# Nanobody design against a YciI family protein

The target was a YciI family protein from Telluribacter, or possibly one domain of it.

Target sequence: MLYVIHAYDYTDEQALQRRLEVRPQHLETVRQLKADGHFVIGGALLSPDDQMIGSMMVVDFADETSLRQWLDHDPYVQGRVWEKIDVKPFREAKV

Starting nanobody, numbered sequentially along the chain: DVQLQASGGGSVQAGGSLRLSCVASQNILDRYVMGWYRQVPGSQRERVALIFKGSSDYAGSVEGRFTISRDNAKNSIYLQMNNLKPEDSAVYYCRARYKDSYWGQGTQVTVSS

Folding the sequences together gives this model.
């Protein structure tokens, strides 16, 4: 099952520092997700002035429970980078 | 107020290298996200690279060719630019970001075919 994830960062004065500090660990978990065949596409959401303000990912998991369990261990969750995480089932349009 | 002094621009042939430097007037590297941006006439400034402590981030167009680094003792950041292409030609700016944002004056990089 595909899921689309929209994650939005905290907006406090140190939010960007926290994202940058834990980003290597986050990217490693995403690389492992890709190697296991669970990652379709993802990256940083940007403000109009090119500041990182969140993340988007499309991932393949058996169900939302297994996805939520994986997310709980993401360095951006544990490191207080992501404040809000929205998860929706997703179907790719065939074009 | 923080002042940033960028230097190291110049002209090189495609495939060449340059190293940019940015010196901060105060000891800010452990508090501010430091970075390099570039601008061609008629365009907005685009992010090239960011550094905070031991973590770096790069625009996709420069990843693998450019390296950002810092020397906290000298209040400085650097941009090593290798395998330069004509499309890397721009004015390069350093920036310090926290609650506020400080910009250095630009340094011109020109890459000829």
């Amino acid at each position: 099952m595909l899921y689309v994830i929209h994650a939005y960062d905290y907006t406090d004065e140190q939010a960007l520092q926290r994202r940058l500090e834990v980003r290597p660990q986050h990217l490693e978990t995403v690389r492992q997700l890709k190697a296991d065949g669970h990652f379709v596409i993802g990256g940083a959401l940007l403000s109009p002035d090119d500041q990182m303000i969140g993340s988007m990912m499309v991932v393949d998991f058996a169900d939302e429970t297994s996805l939520r369990q994986w997310l709980d261990h993401d360095p951006y969750v544990q490191g207080r980078v992501w404040e809000k995480i929205d998860v929706k089932p997703f179907r790719e349009a065939k074009v | 107020d923080v002042q940033l002094q960028a230097s190291g621009g110049g002209s090189v042939q495609a495939g060449g290298s340059l190293r940019l430097s940015c010196v901060a007037s105060q000891n800010i590297l452990d508090r501010y996200v430091m970075g390099w941006y570039r601008q061609v006439p008629g365009s907005q400034r685009e992010r090239v690279a960011l550094i905070f402590k031991g973590s770096s981030d790069y625009a996709g167009s420069v990843e693998g060719r450019f390296t950002i680094s810092r020397d906290n003792a000298k209040n400085s950041i650097y941009l090593q630019m290798n395998n330069l292409k004509p499309e890397d030609s721009a004015v390069y700016y350093c920036r310090a970001r926290y609650k506020d944002s400080y910009w250095g004056q630009g340094t011109q990089v020109t890459v000829s075919s």

All structures and binding effects described here were computed, and would need to be confirmed by experiment.

## 1. Asp57Leu and Arg97Pro

The binder was changed by Asp57Leu in CDR2 and Arg97Pro in CDR3. What followed for predicted binding was impairment. Both changes removed a charge, and proline also restricts the backbone. Neither this candidate nor the starting design could be placed reliably on the target, so contacts offered no explanation. The starting design remained the incumbent, the best design so far.

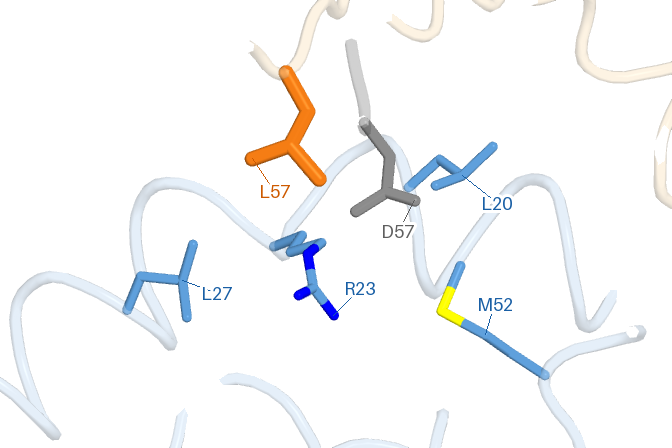
Asp57Leu with target Leu20, Arg23, Leu27 and Met52, showing the old side chain in gray, the new one in orange and target residues in blue. Dashes in these pictures mark polar contacts in a single prediction; only those that persist from model to model count as bonds in the text.

## 2. Phe52Arg and Arg97Trp

The variant with Phe52Arg and Arg97Trp showed poorer predicted binding. CDR2 traded an aromatic ring for a positive charge, while CDR3 did the reverse. The binding geometry was still uncertain, and the loss could not be assigned to either change. Both were dropped.

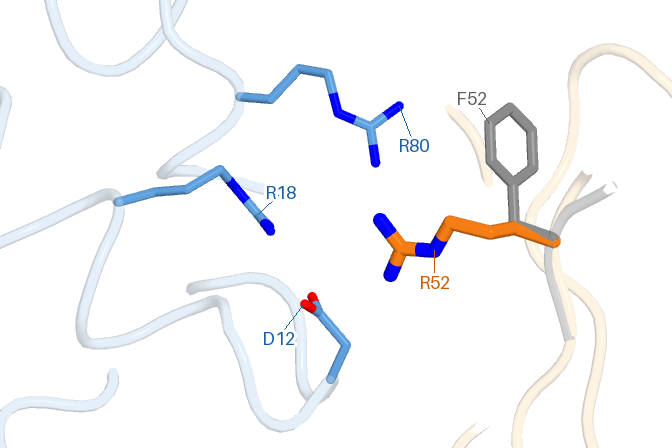
Phe52Arg with target Asp12, Arg18 and Arg80, the old binder superimposed on the new pose.

## 3. Arg31Lys and Lys99Phe

Following Arg31Lys in CDR1 and Lys99Phe in CDR3, modelled binding to the target was reduced. The first change kept a positive charge, and the second replaced one with a hydrophobic ring. With no trustworthy pose to interpret, the cause stayed unknown, and the incumbent stood.

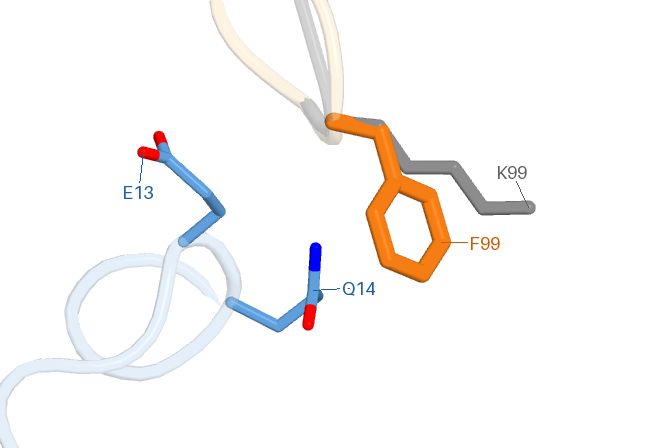
Lys99Phe with target Glu13 and Gln14, the old binder overlaid on the new pose.

## 4. Asp57Ala

Introduced into the binder, Asp57Ala gave a predicted affinity that was roughly conserved. Trimming a side chain to alanine usually reveals what it contributes, but neither version had a settled interface, so the result said little about this aspartate's possible role. The change was not kept.

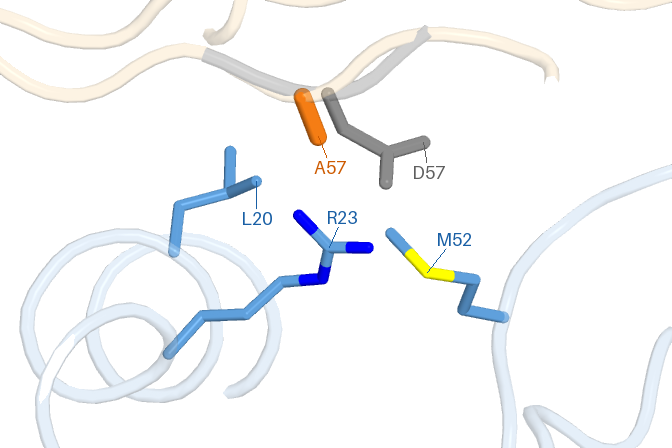
Asp57Ala with target Leu20, Arg23 and Met52.

## 5. Leu50Ile and Asp100Pro

What was modelled in this case was Leu50Ile in CDR2 with Asp100Pro in CDR3, and the pair appeared to enhance binding to the target. A credible pose emerged, in which binder Ile50 rested against Leu20 on a target helix. Binder Pro100 made no consistent contact with the target.

Isoleucine branches closer to the backbone than leucine, which may have suited this hydrophobic spot, while proline may have helped indirectly by stiffening CDR3. Neither was tested alone, so the credit belonged to the pair. This candidate became the incumbent.

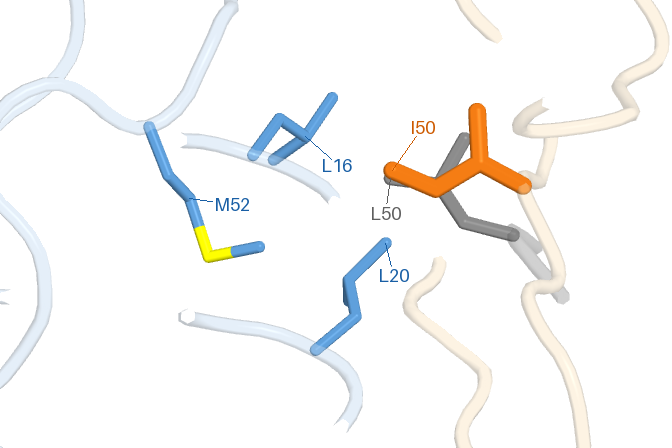
Leu50Ile with target Leu16, Leu20 and Met52.

## 6. Asp57Ala and Tyr98Arg

In the variant with Asp57Ala and Tyr98Arg, the predicted interaction with the target was weakened. In the incumbent, binder Asp57 formed a salt bridge with target Arg23 and lay against target Met52. Binder Tyr98, in CDR3, packed against target Glu13 and Gln14 and hydrogen-bonded to the latter.

The candidate had no dependable pose and was set aside. Losing the carboxylate, the ring or both could have been responsible. The neutral result for Asp57Ala in candidate 4 did not clear that change, since it came from a design without a defined interface.

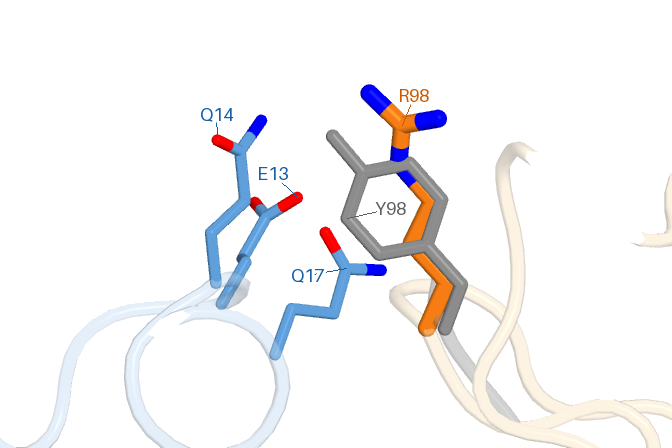
Tyr98Arg with target Glu13, Gln14 and Gln17.

## 7. Ile50Val and Asp57Tyr

The binder was changed by Ile50Val and Asp57Tyr. What followed for computed binding was severe impairment, and the pose became uncertain. Valine is one carbon smaller than isoleucine and may have reached target Leu20 less well. Tyrosine put a bulky, neutral ring where aspartate had paired with target Arg23 beside Met52. This candidate could not separate the two effects, and the incumbent was retained.

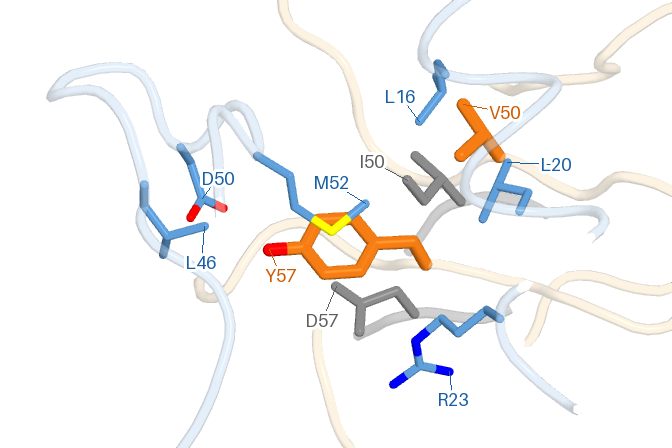
Asp57Tyr and Ile50Val with target Leu16, Leu20, Arg23, Leu46, Asp50 and Met52.

## 8. Val33Met

The Val33Met variant showed better predicted binding. This CDR1 position touched target Leu16, Gln17 and Leu20 both before and after the change. The longer, more flexible methionine presumably fitted the same largely hydrophobic patch more closely.

Contacts also shifted elsewhere. The backbone of binder Gly60 gained a hydrogen bond to target Asp50. Binder Asp57 lost its salt bridge to target Arg23, and binder Arg97 and Tyr98 lost their hydrogen bonds to target Gln51 and Gln14, respectively. A design could therefore improve while giving up polar interactions. Met33 was carried forward in the new incumbent.

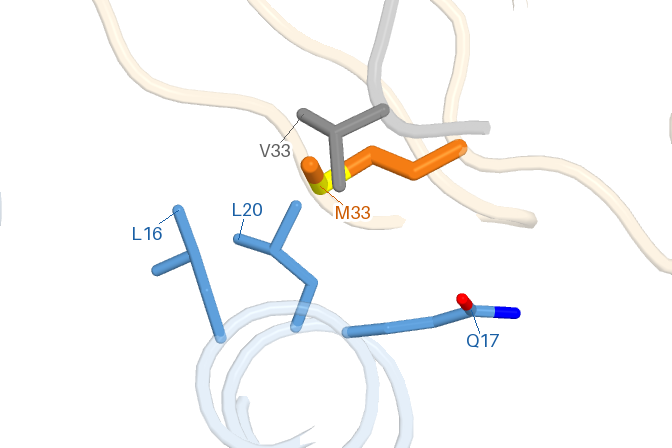
Val33Met with target Leu16, Gln17 and Leu20.

## 9. Phe52Ser

Following Phe52Ser, predicted binding to the target was sharply reduced. The binder's Phe52 ring had lain across target Gln17, Leu20 and Glu21, on neighbouring turns of the helix. With the small, polar serine in its place, the binder could no longer be positioned with confidence. Because this was a single change, the loss traced to position 52, most likely to the missing nonpolar surface. Phe52 stayed.

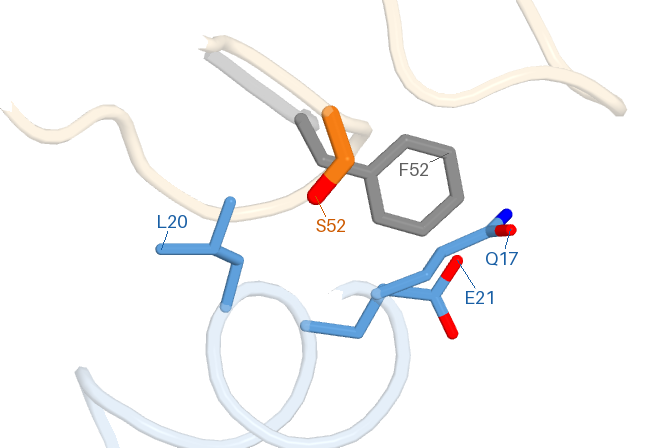
Phe52Ser with target Gln17, Leu20 and Glu21.

## 10. Ser55Gly and Ser56His

Introduced into CDR2, Ser55Gly and Ser56His gave a predicted affinity that was badly compromised. Binder Ser55 had hydrogen-bonded to the backbone of target Leu20 while nestling against Leu20 and Pro24. The backbone of binder Ser56 had bonded to target Arg23.

No reliable pose remained. Glycine removed a hydroxyl and allowed more backbone freedom, while histidine added bulk next door, and either could have disturbed the loop's fit to the helix. Both serines were retained.

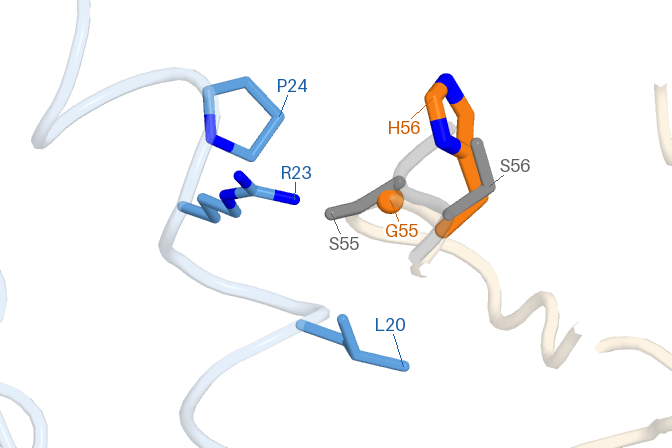
Ser55Gly and Ser56His with target Leu20, Arg23 and Pro24, the variant superimposed on the earlier design's pose.

## 11. Phe52Leu and Ser55Asp

What was modelled here was Phe52Leu with Ser55Asp, and the combination appeared to impair binding greatly. It left no well-defined pose. Leucine kept position 52 hydrophobic, but lacked the flat ring that had covered target Gln17, Leu20 and Glu21. Aspartate brought a negative charge to where Ser55 had met target Leu20 and Pro24, a plausibly poor match for that nonpolar surface. Neither change was adopted.

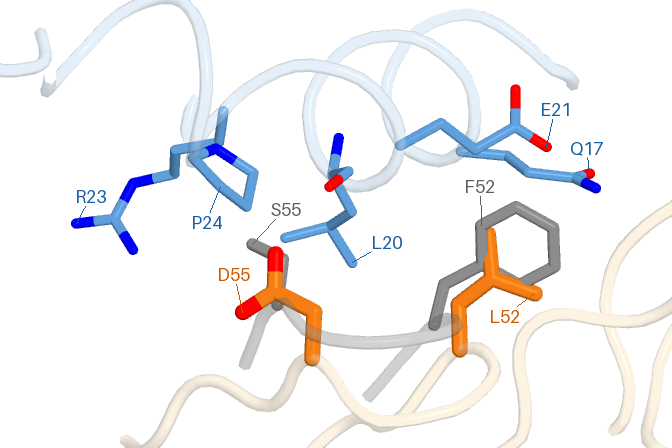
Phe52Leu and Ser55Asp with target Gln17, Leu20, Glu21, Arg23 and Pro24.

## 12. Phe52Leu and Tyr98Lys

In the variant with Phe52Leu and Tyr98Lys, the computed interaction with the target was greatly weakened. Two aromatic rings were removed together, one from target Gln17, Leu20 and Glu21 and the other from target Gln14, and the pose became unreliable. A second large loss involving Leu52 suggested that hydrophobicity alone was not enough there, although the accompanying change could have been responsible each time. The incumbent held.

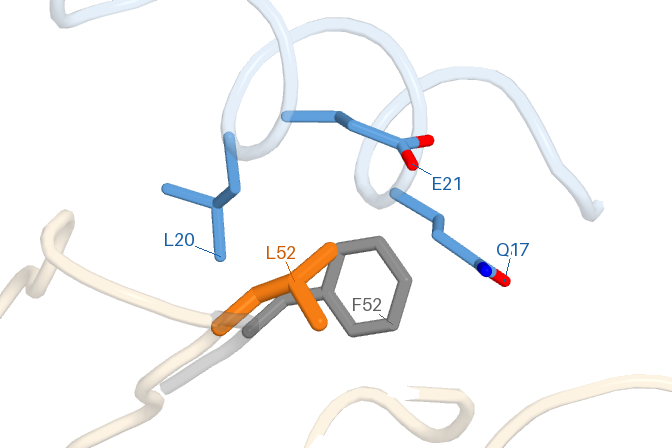
Phe52Leu with target Gln17, Leu20 and Glu21.

## 13. Ser55Met and Ser56Tyr

The binder was changed by Ser55Met and Ser56Tyr. What followed for predicted binding was a large impairment. Two bigger side chains replaced the serines that had held the loop against target Leu20, Arg23 and Pro24, and the binder's placement was no longer clear. Crowding was a possible cause. Like glycine and aspartate before it, methionine also lacked the hydroxyl that probably supplied the bond to the target's Leu20 backbone. The candidate was discarded.

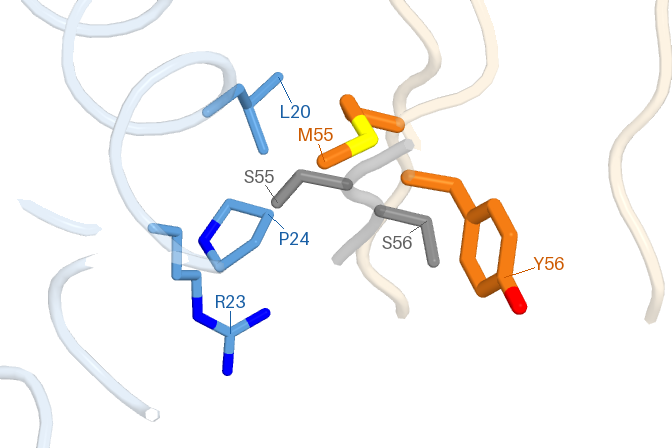
Ser55Met and Ser56Tyr with target Leu20, Arg23 and Pro24.

## 14. Tyr58Thr and Ala59Arg

The variant with Tyr58Thr and Ala59Arg, both in CDR2, showed better modelled binding. Binder Tyr58 and Ala59 had only grazed Asp50 in a target loop, and Thr58 did no more. Arg59, however, packed against Asp50 and hydrogen-bonded to the backbone of target Asp49.

A long, positively charged hydrogen-bond donor suits such an acidic loop. That made arginine the likelier contributor, although no variant isolated it. Both changes passed into the new incumbent.

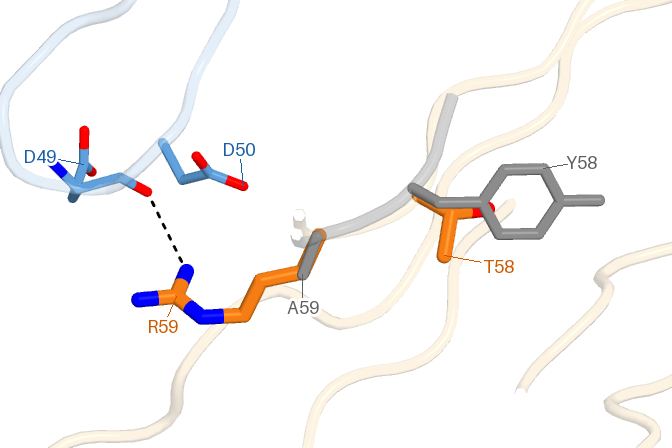
Ala59Arg and Tyr58Thr with target Asp49 and Asp50.

## 15. Phe52Met and Asp57Glu

Following Phe52Met and Asp57Glu, predicted binding to the target was strongly reduced. Methionine replaced the ring lying on target Gln17, Leu20 and Glu21 with a flexible chain. Glutamate kept the charge of binder Asp57 but lengthened a side chain that already touched target Met52. Both changes looked mild chemically, yet no convincing pose survived, suggesting that shape mattered at one or both sites. The incumbent was kept.

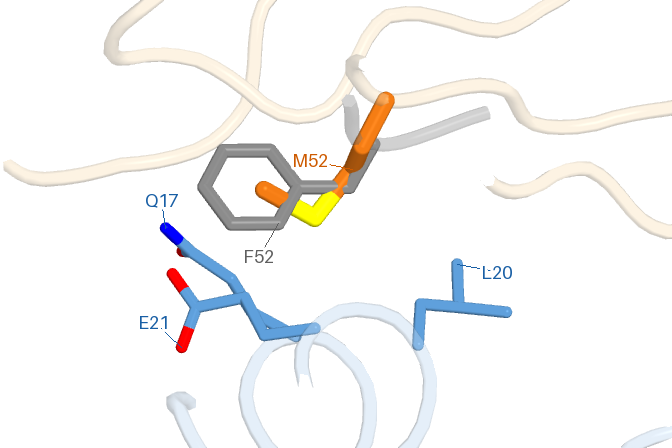
Phe52Met with target Gln17, Leu20 and Glu21.

## 16. Asp57Tyr

Introduced alone, Asp57Tyr gave a predicted affinity that was severely compromised. Tyrosine still packed against target Met52, as aspartate had, but binder Lys53 lost its packing against target Glu21. The larger ring may have nudged CDR2 out of place, though these contacts hardly explained so large a drop. The change was rejected. It might also have accounted for the loss in candidate 7, leaving the effect of Ile50Val unresolved.

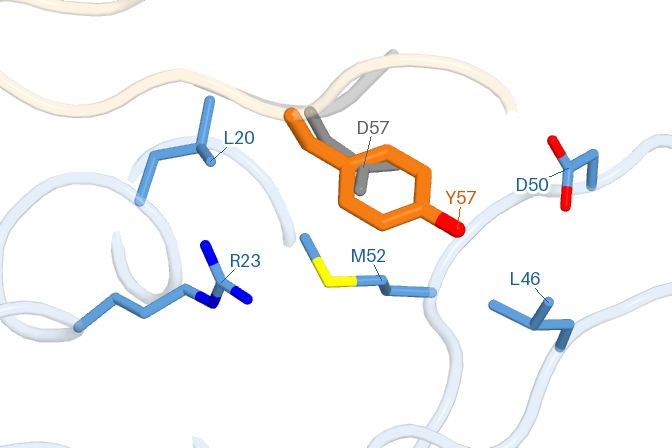
Asp57Tyr with target Leu20, Arg23, Leu46, Asp50 and Met52.

## The best design

Candidate 14 was the best overall, carrying Val33Met, Leu50Ile, Tyr58Thr, Ala59Arg and Asp100Pro. Its predicted binding was far better than that of the starting design, and its interface was modelled with moderate confidence.

Final sequence: DVQLQASGGGSVQAGGSLRLSCVASQNILDRYMMGWYRQVPGSQRERVAIIFKGSSDTRGSVEGRFTISRDNAKNSIYLQMNNLKPEDSAVYYCRARYKPSYWGQGTQVTVSS

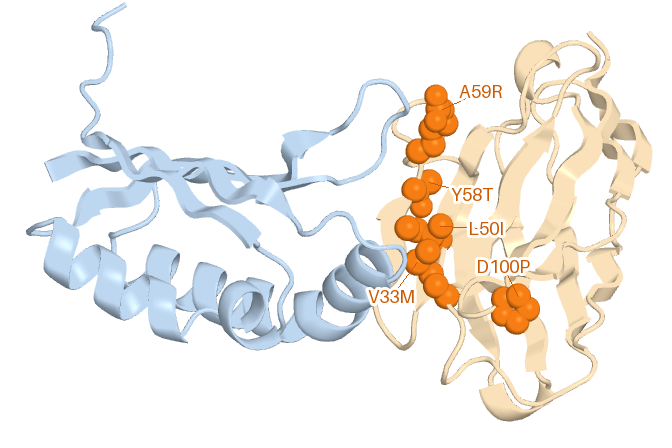
The final complex, with the target in pale blue, the binder in pale orange and side chains that differ from the start as orange spheres.

## What the predictions favored

On the target's helix, the predictions favored close nonpolar packing around Leu16 and Leu20, supplied by binder Met33, Ile50 and Phe52. Methionine outperformed valine at position 33, and every candidate that replaced the ring at 52 fared worse, although only serine was tested alone. Farther along, the small binder residues Ser55 and Ser56 hydrogen-bonded to the target's Leu20 backbone and to Arg23, respectively. At the edges, binder Tyr98 rested on target Gln14, Lys53 formed a salt bridge with Glu21, and the Arg31 backbone bonded to Gln17.

At the target loop from Asp49 to Met52, the models favored hydrogen-bond donors: binder Arg59, the Gly60 backbone, and framework Arg47, which bonded to Gln51 and to the backbones of Asp49 and Asp50. Arg47, Lys53 and Gly60 were never varied, so their roles rested on the structure alone. Beside target Met52, no replacement tried improved on the short binder Asp57.

Above all, the predictions argued against shrinking binder position 52 to serine or enlarging position 57 to tyrosine. On the weaker evidence of paired changes, they also discouraged replacing the serines at 55 and 56 or exchanging Tyr98 for a positively charged side chain.